# Mutating a minibinder against a Burkholderiales sigma 54 modulation protein

A lone histidine stood among the strand residues of this binding site, with a phenylalanine nearby and arginines and valines farther across the surface. The target was the sigma 54 modulation protein / ribosomal protein from Burkholderiales, possibly a single domain of it, and the binder was a 71-residue minibinder. All structures and effects on binding described here came from computer prediction, not from experiments.

Target sequence: MTPTIIAKGIDASQALRDYIRDSVDSALDWTQDSIHFVTVRITDLNGPKGGKDKRCQIHLKLPGLPNVVVSEVSSSINSAIDRAVLRTSRVVSRVLARAKEIQPVNVPVLRRVAI

Starting binder: SNYFEQHPDANDAMMDVSDRFYREHHGELGGEYLMTPEMAAALRAFAKQNPESAEFYRRKMRDQPGVDPDQ

Folding the sequences together gives this model.
């Protein structure tokens, strides 16, 4: 699939766009069209020297389920992308697995915050 | 729905507000969440409390044909 890419303060060269597309495809290939769209937003936070200052956000649509939003921060944009796609794959796997399972009657209907 | 797929500027505005909300509650660390109706309401409330974010969000949504300004 081809993600929509939004770049803020980072030069989104064709090479970087190809890296993002390949990373998303590799991480989410197993979903086989379950995902309607993917947006990758990369940001240069201009953090202190030596700090984590590159952010990668991923927003995707799962049919019939709430959208997934992921954020990762790292010292390099490639590392932020790698971490973000890995986390996204884990979250999507968890959400899809839970959608296939219906818990017995012992699951509280209301999970209000007690305190 | 596919609204954000067809309206990249609205999606950019939503992701910006979402990122600011996340940073206020989780700091600079990575994380994830689901965009439930409750979360969407929390993001709208957060944007309204931050006039710069709210103005940016509404302007991007208003300038797009077929935009739902409540999202």
């Amino acid at each position: 699939m081809t993600p929509t890419i939004i770049a803020k303060g980072i030069d989104a060269s064709q090479a970087l766009r190809d890296y993002i597309r390949d990373s998303v495809d590799s991480a989410l290939d197993w979903t086989q069209d379950s995902i309607h769209f993917v947006t990758v937003r990369i940001t240069d936070l201009n953090g202190p020297k030596g700090g984590k200052d590159k952010r990668c956000q991923i927003h995707l649509k799962l049919p019939g389920l709430p959208n997934v939003v992921v954020s990762e921060v790292s010292s390099s944009i490639n590392s932020a992308i790698d971490r973000a796609v890995l986390r996204t794959s884990r979250v999507v796997s968890r959400v899809l697995a839970r959608a296939k399972e219906i818990q017995p009657v012992n699951v509280p209907v209301l999970r209000r915050v007690a305190i | 729905s596919n609204y954000f797929e067809q309206h990249p500027d609205a999606n950019d505005a939503m992701m910006d507000v979402s990122d600011r909300f996340y940073r206020e509650h989780h700091g600079e660390l990575g994380g994830e969440y689901l965009m439930t109706p409750e979360m969407a309401a929390a993001l709208r409330a957060f944007a309204k409390q931050n006039p710069e974010s709210a103005e940016f969000y509404r302007r991007k949504m208003r300038d797009q044909p077929g935009v739902d300004p409540d999202q």

In the starting model, the binder's first helix lay across the target's strands near H59, while a short binder strand paired with the target around V69. Every mutation was in the binder, and each mutant was compared with the current lead, initially the starting design.

## M35I

M35I, in the loop after the binder's strand, left predicted affinity about the same. Isoleucine kept methionine's backbone hydrogen bond and contact with target N67, and also reached target V69. The pose shifted, but the added contact brought no clear benefit, and the mutation was not kept.

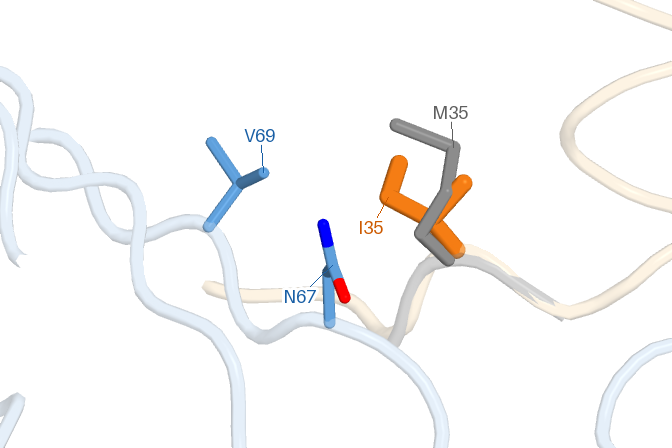
M35I beside target N67 and V69, with the old side chain in gray, the new one in orange and target residues in blue. Each close-up shows one of several predicted models, with close polar atoms joined by dashes; the discussion ignores those that don't recur across predictions.

## L34A

L34A, in the binder's strand, was predicted to weaken binding greatly. Leucine had rested against target V68 and V95, and the mutant could not be placed reliably. Alanine was probably too short to cover these hydrophobic residues, so leucine stayed.

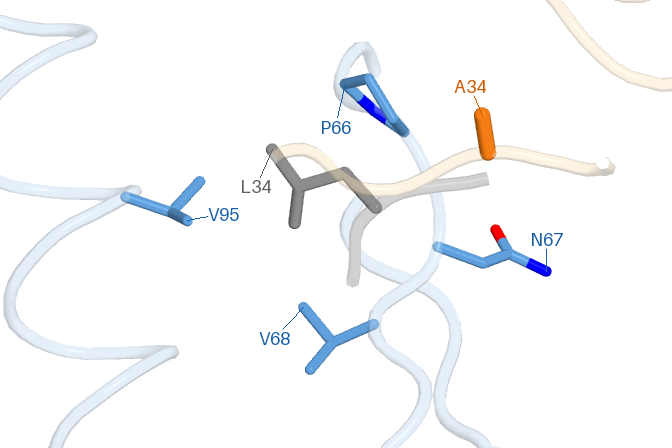
L34A overlaid on the earlier pose, near target P66, V68 and V95.

## M15Y

M15Y, in the first helix, ranked far lower and was dropped. Methionine had nestled among target T39, R41, Q57 and H59, with a backbone hydrogen bond to Q57. No dependable complex emerged with tyrosine, suggesting that a rigid ring could not follow a space suited to a slender, flexible chain.

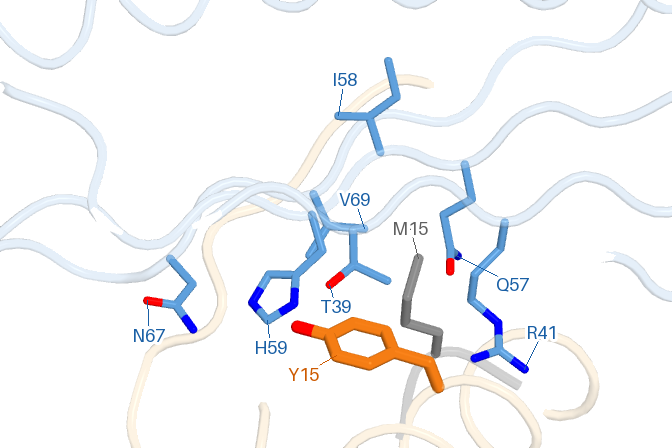
M15Y among target T39, R41, Q57 and H59.

## M15L and Y33E

Predicted affinity decreased sharply with M15L in the first helix and Y33E in the strand. The binding mode became uncertain, and neither was kept. Branched leucine may have fitted methionine's niche poorly, or glutamate may have been a poor substitute for the ring that had covered target V69.

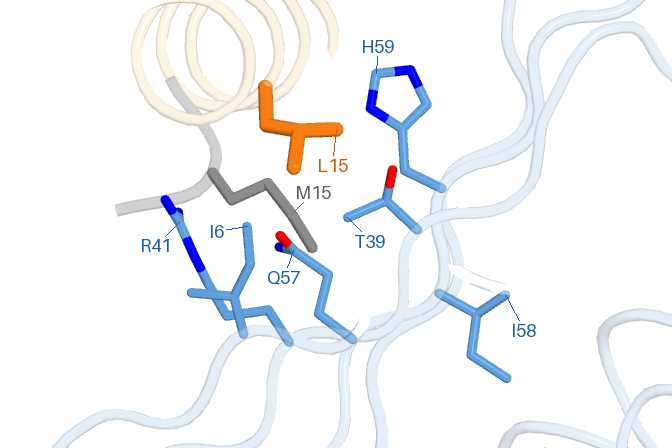
M15L near target T39, R41, Q57 and H59.

## E5W

E5W, in the binder's opening loop, was computed to be unfavorable and was set aside. Glutamate had leaned against target F37. Tryptophan might seem a natural partner for that ring, but the mutant had no trustworthy placement, so contacts could not explain the decline.

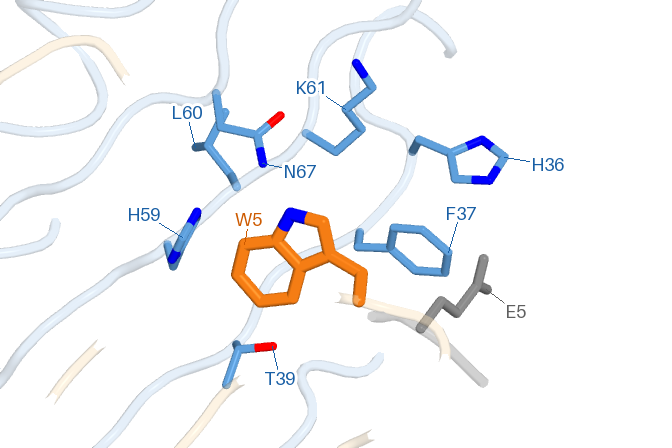
E5W near target F37, T39 and H59.

## S18L

S18L, in the first helix, ranked lower than the current lead. Serine had only grazed target V69, and the leucine mutant's position on the target was unresolved. There may have been too little room for a larger side chain, and serine remained.

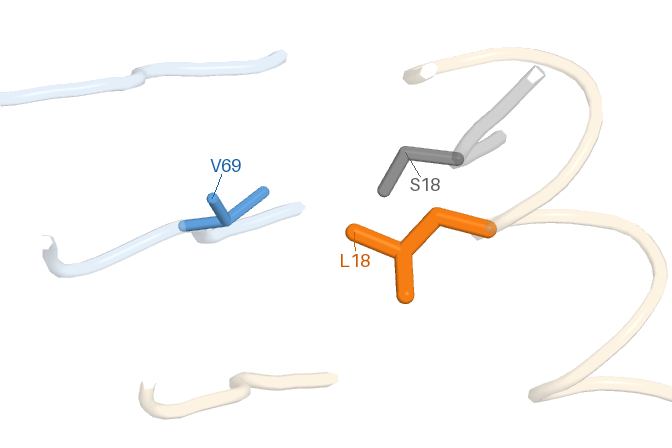
S18L beside target V69.

## N11D and D19N

Together, N11D and D19N in the first helix were predicted to weaken binding substantially. Binder N11 had hydrogen-bonded to target T39 and H59, while binder D19 had touched target Q57 and formed a salt bridge with R55. The discarded mutant gave no reliable complex. Net charge was unchanged, which suggested that the location of the charge mattered, though either mutation could have been responsible.

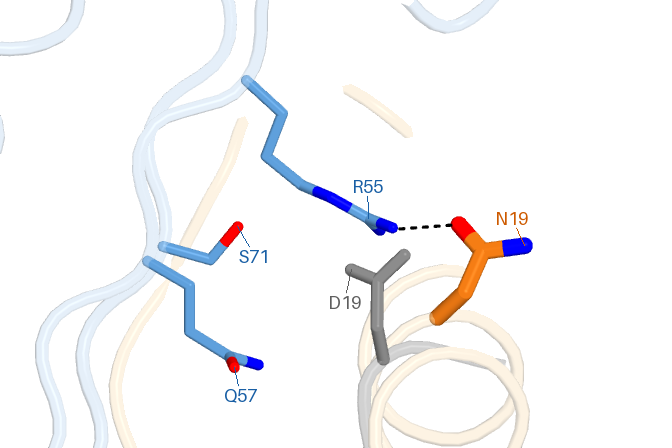
D19N near target R55, Q57 and S71.

## M15R, E28N and E32N

The mutant with M15R in the first helix, E28N in a loop and E32N in the strand ranked far lower. It could not be docked with confidence and was abandoned. Arginine would have put positive charge near target R41, and E32N removed the charge that had paired with target R87 and R94. Binder E28 had merely brushed target V73, so the other mutations were likelier causes.

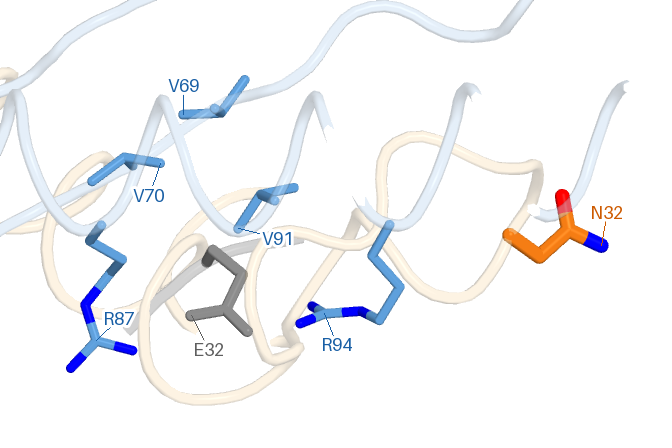
E32N overlaid on the earlier pose, near target V70, R87, V91 and R94.

## N11H, E32I and M35L

Combining N11H in the first helix, E32I in the strand and M35L just beyond it was computed to be highly unfavorable. The pose was uncertain, and none was retained. Isoleucine might have suited target V70 and V91 but could not replace glutamate's salt bridges. Histidine may also have disturbed the hydrogen bonds to target T39 and H59, while leucine's effect beside target N67 was unknown.

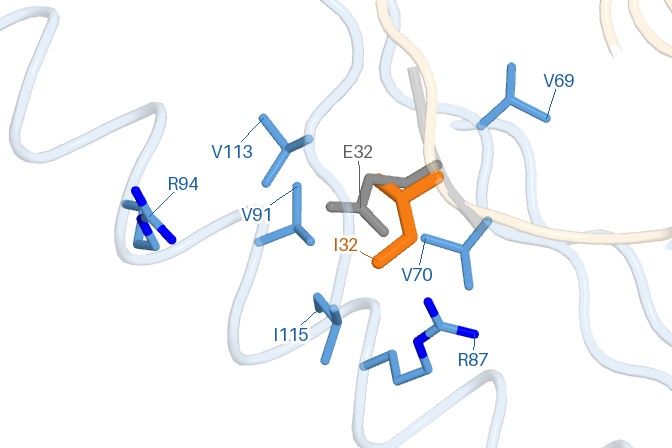
E32I near target V70, R87, V91 and R94.

## K60Y

K60Y, in the third helix, was predicted to strengthen binding, and this mutant became the current lead. Lysine had made no lasting contact. Tyrosine lay against target F37 and N67, hydrogen-bonded to target H59, and made backbone hydrogen bonds with target K61 and N67. A ring tipped with a hydroxyl plausibly suited this partly aromatic, partly polar patch.

The pose also shifted. Binder F4 and N11 lost their links to target H59, and binder E5 left target F37. Meanwhile, binder N11, D12 and R62 gained contacts with target I6, K8 and K61, respectively.

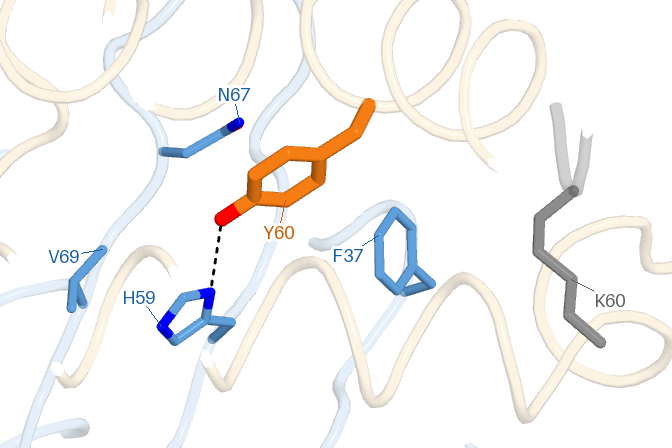
K60Y near target F37, H59 and N67, with the old binder overlaid on the new pose.

## R23A

With R23A in the first helix, predicted affinity hardly moved. Arginine had touched target R55, placing like charges close together, whereas alanine made no persistent contact. Binder P65 also lost touch with target L65. Relief from repulsion may have offset the lost packing, and the current lead stayed.

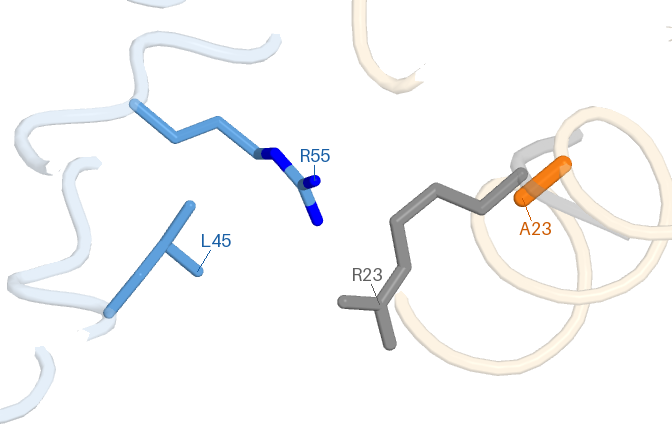
R23A near target L45 and R55.

## R62H

R62H, in the loop after the third helix, ranked about level and was not adopted. Both residues made the same backbone hydrogen bond to target K61, an interaction that probably depended little on the binder's side chain.

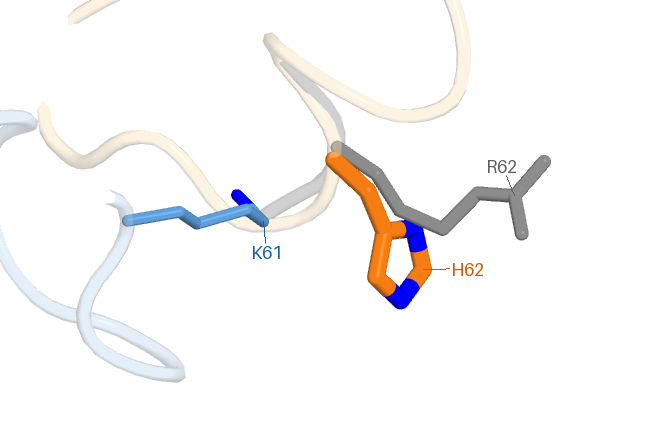
R62H beside target K61.

## E32L and D63L

A steep decrease in predicted affinity followed E32L in the strand and D63L in the late loop. The mutant lacked a credible pose and was dropped. Binder D63 had only skimmed target G64 and L65, so the loss of glutamate's salt bridges to target R87 and R94 was the more plausible cause, though it was not tested alone.

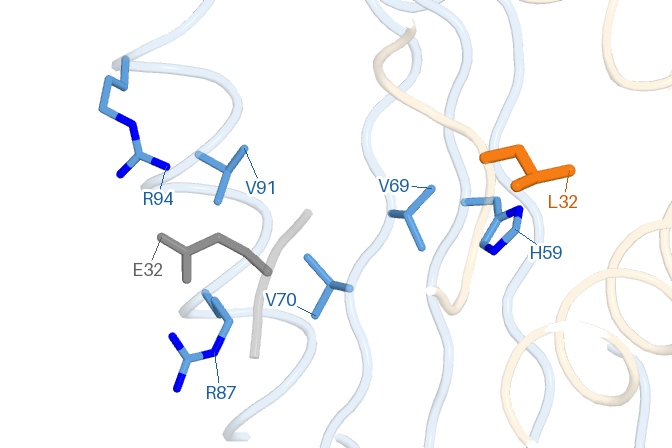
E32L overlaid on the earlier pose, near target R87, V91 and R94.

## P8K, V17A and M35I

P8K and V17A in the first helix, together with M35I after the strand, ranked far higher, and all were carried forward. Proline had scarcely reached target I6, but lysine lay against target T4 and hydrogen-bonded to the backbone of target I5. Position 17 had no regular contact before or after, and isoleucine again added target V69.

Elsewhere, binder D63 gained a backbone hydrogen bond with target G64, binder R23 moved away from target R55, and binder D19 lost its packing against target Q57. Because M35I alone had been neutral in the starting design, lysine's longer reach was an attractive but unproven explanation.

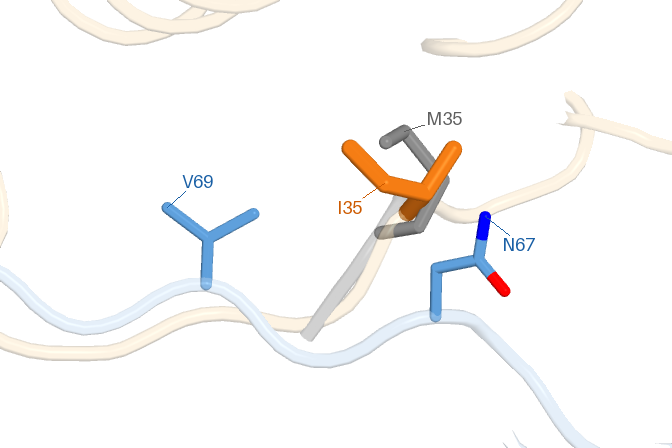
M35I beside target N67 and V69.

## D12S and Y33W

Predicted affinity increased with D12S in the first helix and Y33W in the strand, giving a new current lead. Serine gave up aspartate's salt bridges to target K8 and R41, but hydrogen-bonded to R41 and stayed against target I6. Tryptophan preserved tyrosine's packing and backbone pairing with target V69.

Binder D19 gained a salt bridge to target R41 and binder E5 a backbone hydrogen bond to target T4, while binder M15 lost its hydrogen bond to target Q57. The rearrangement around R41 or the broader ring could each have helped.

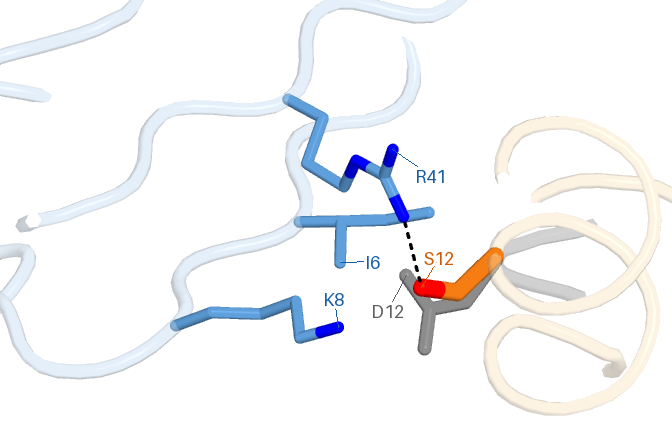
D12S near target I6, K8 and R41.

## E28P, W33Y and Q64N

E28P and Q64N in loops, combined with W33Y in the strand, were computed to be strongly unfavorable and were not kept. Position 28 stayed clear of the target, and tyrosine retained the contacts with target V69. Glutamine had touched target P66 and bonded to the backbone of N67, whereas the shorter asparagine touched target K61 and hydrogen-bonded to N67.

Binder E32 gained contact with target V70, but binder E5, R62 and D63 lost backbone hydrogen bonds. A disturbed late loop may have contributed, although the smaller ring or the proline could also have mattered.

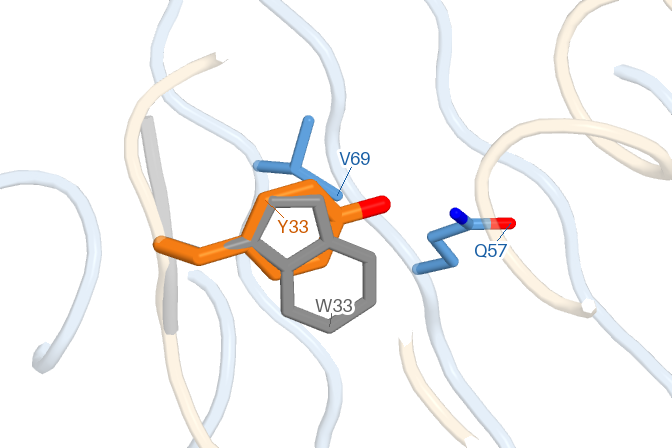
W33Y beside target Q57 and V69.

## L29D, G31F and L34F

L29D and G31F before the strand, with L34F within it, were predicted to weaken binding markedly. Aspartate lost leucine's faint contact with target R55 and S71, and G31F removed a backbone hydrogen bond to S71. Phenylalanine at 34 touched target P66 but no longer V68 or V95.

The binder's first helix also lost bonds to target I5 and R41, and new hydrogen bonds to target K61 and L65 did not compensate. The bulky rings may have unseated the strand, and the current lead was retained.

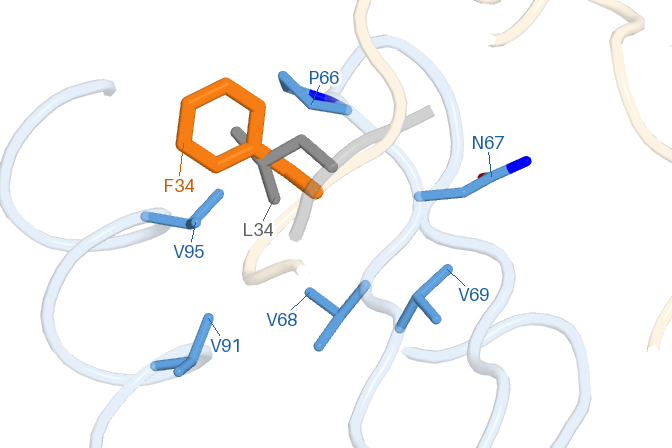
L34F near target P66, V68 and V95.

## G30D, Y60F and P65F

The mutant carrying Y60F in the third helix and G30D and P65F in loops ranked far lower. It yielded no dependable pose and was discarded. Y60F removed the hydroxyl available to target H59, P65F replaced a proline fitted against target G64, L65 and P66, and G30D reduced flexibility near target S71. Their separate effects could not be told apart.

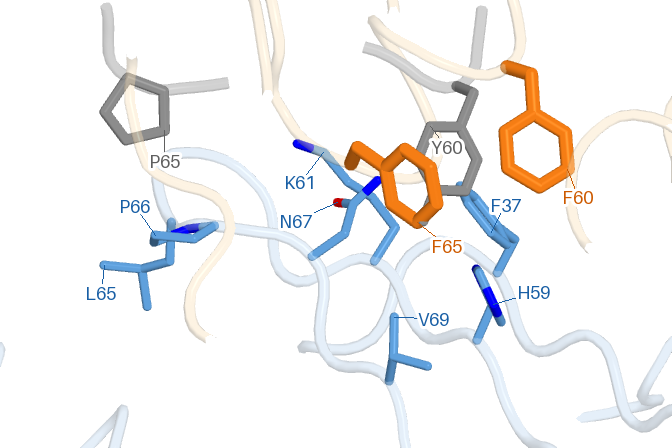
P65F and Y60F overlaid on the earlier pose, near target F37, H59, L65 and P66.

## N11Y

N11Y, in the first helix, brought a large decrease in predicted affinity and was not adopted. Tyrosine kept asparagine's hydrogen bond to target T39 and added contacts with target F37 and H59, but left target I6. Binder M15 lost contact with T39, and binder E5 lost its bond to target T4. The ring may have displaced its neighbors, outweighing contacts gained here and elsewhere.

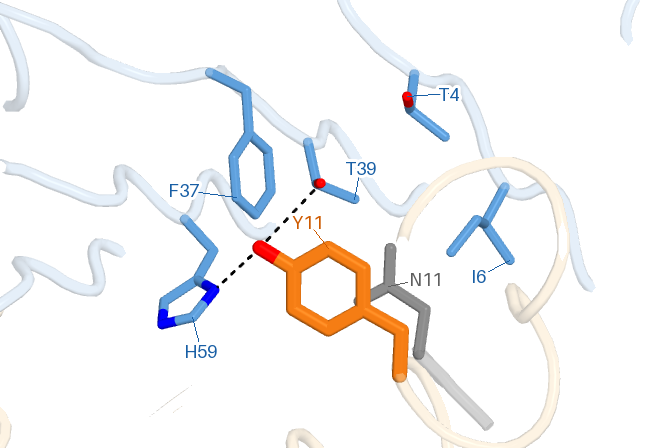
N11Y among target I6, F37, T39 and H59.

## The final design

The best design was the lead established by D12S and Y33W, which also carried P8K, V17A, M35I and K60Y. It ranked far higher than the start, and its interface was predicted with confidence.

Final binder: SNYFEQHKDANSAMMDASDRFYREHHGELGGEWLITPEMAAALRAFAKQNPESAEFYRRYMRDQPGVDPDQ

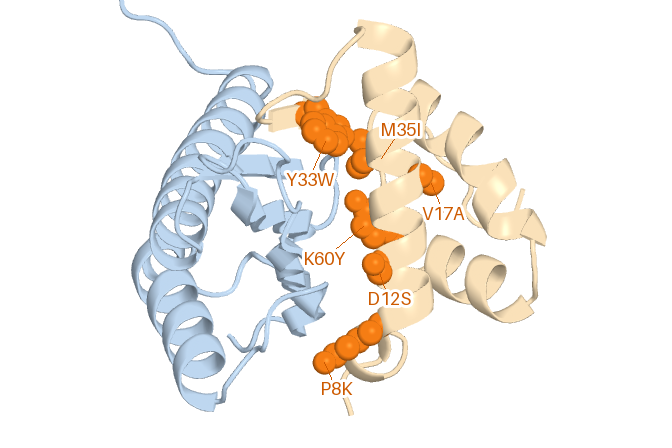
The final complex, with the target in pale blue, the binder in pale orange and side chains that differ from the start as orange spheres.

## What the predictions favored

The clearest single-mutation evidence favored tyrosine at binder position 60, against target F37 and H59, and leucine at 34, against target V68 and V95. It also favored flexible methionine at 15 and compact, neutral asparagine at 11 over tyrosine at either position.

Combined mutants suggested keeping glutamate at binder position 32 for target R87 and R94, aspartate at 19 for target R41 and R55, and glycine at 31 for backbone pairing with target S71. Binder K8, S12, A17, W33 and I35 belonged to favorable combinations, without individual proof of benefit.

The predictions disfavored added bulk at binder positions 5, 11, 15 and 18, shortening L34, and combinations that removed the charge at 32. Overall, they favored a paired strand with well-fitted hydrophobic side chains, acids facing the target's arginines, and an aromatic hydrogen-bonding residue presented from the third helix.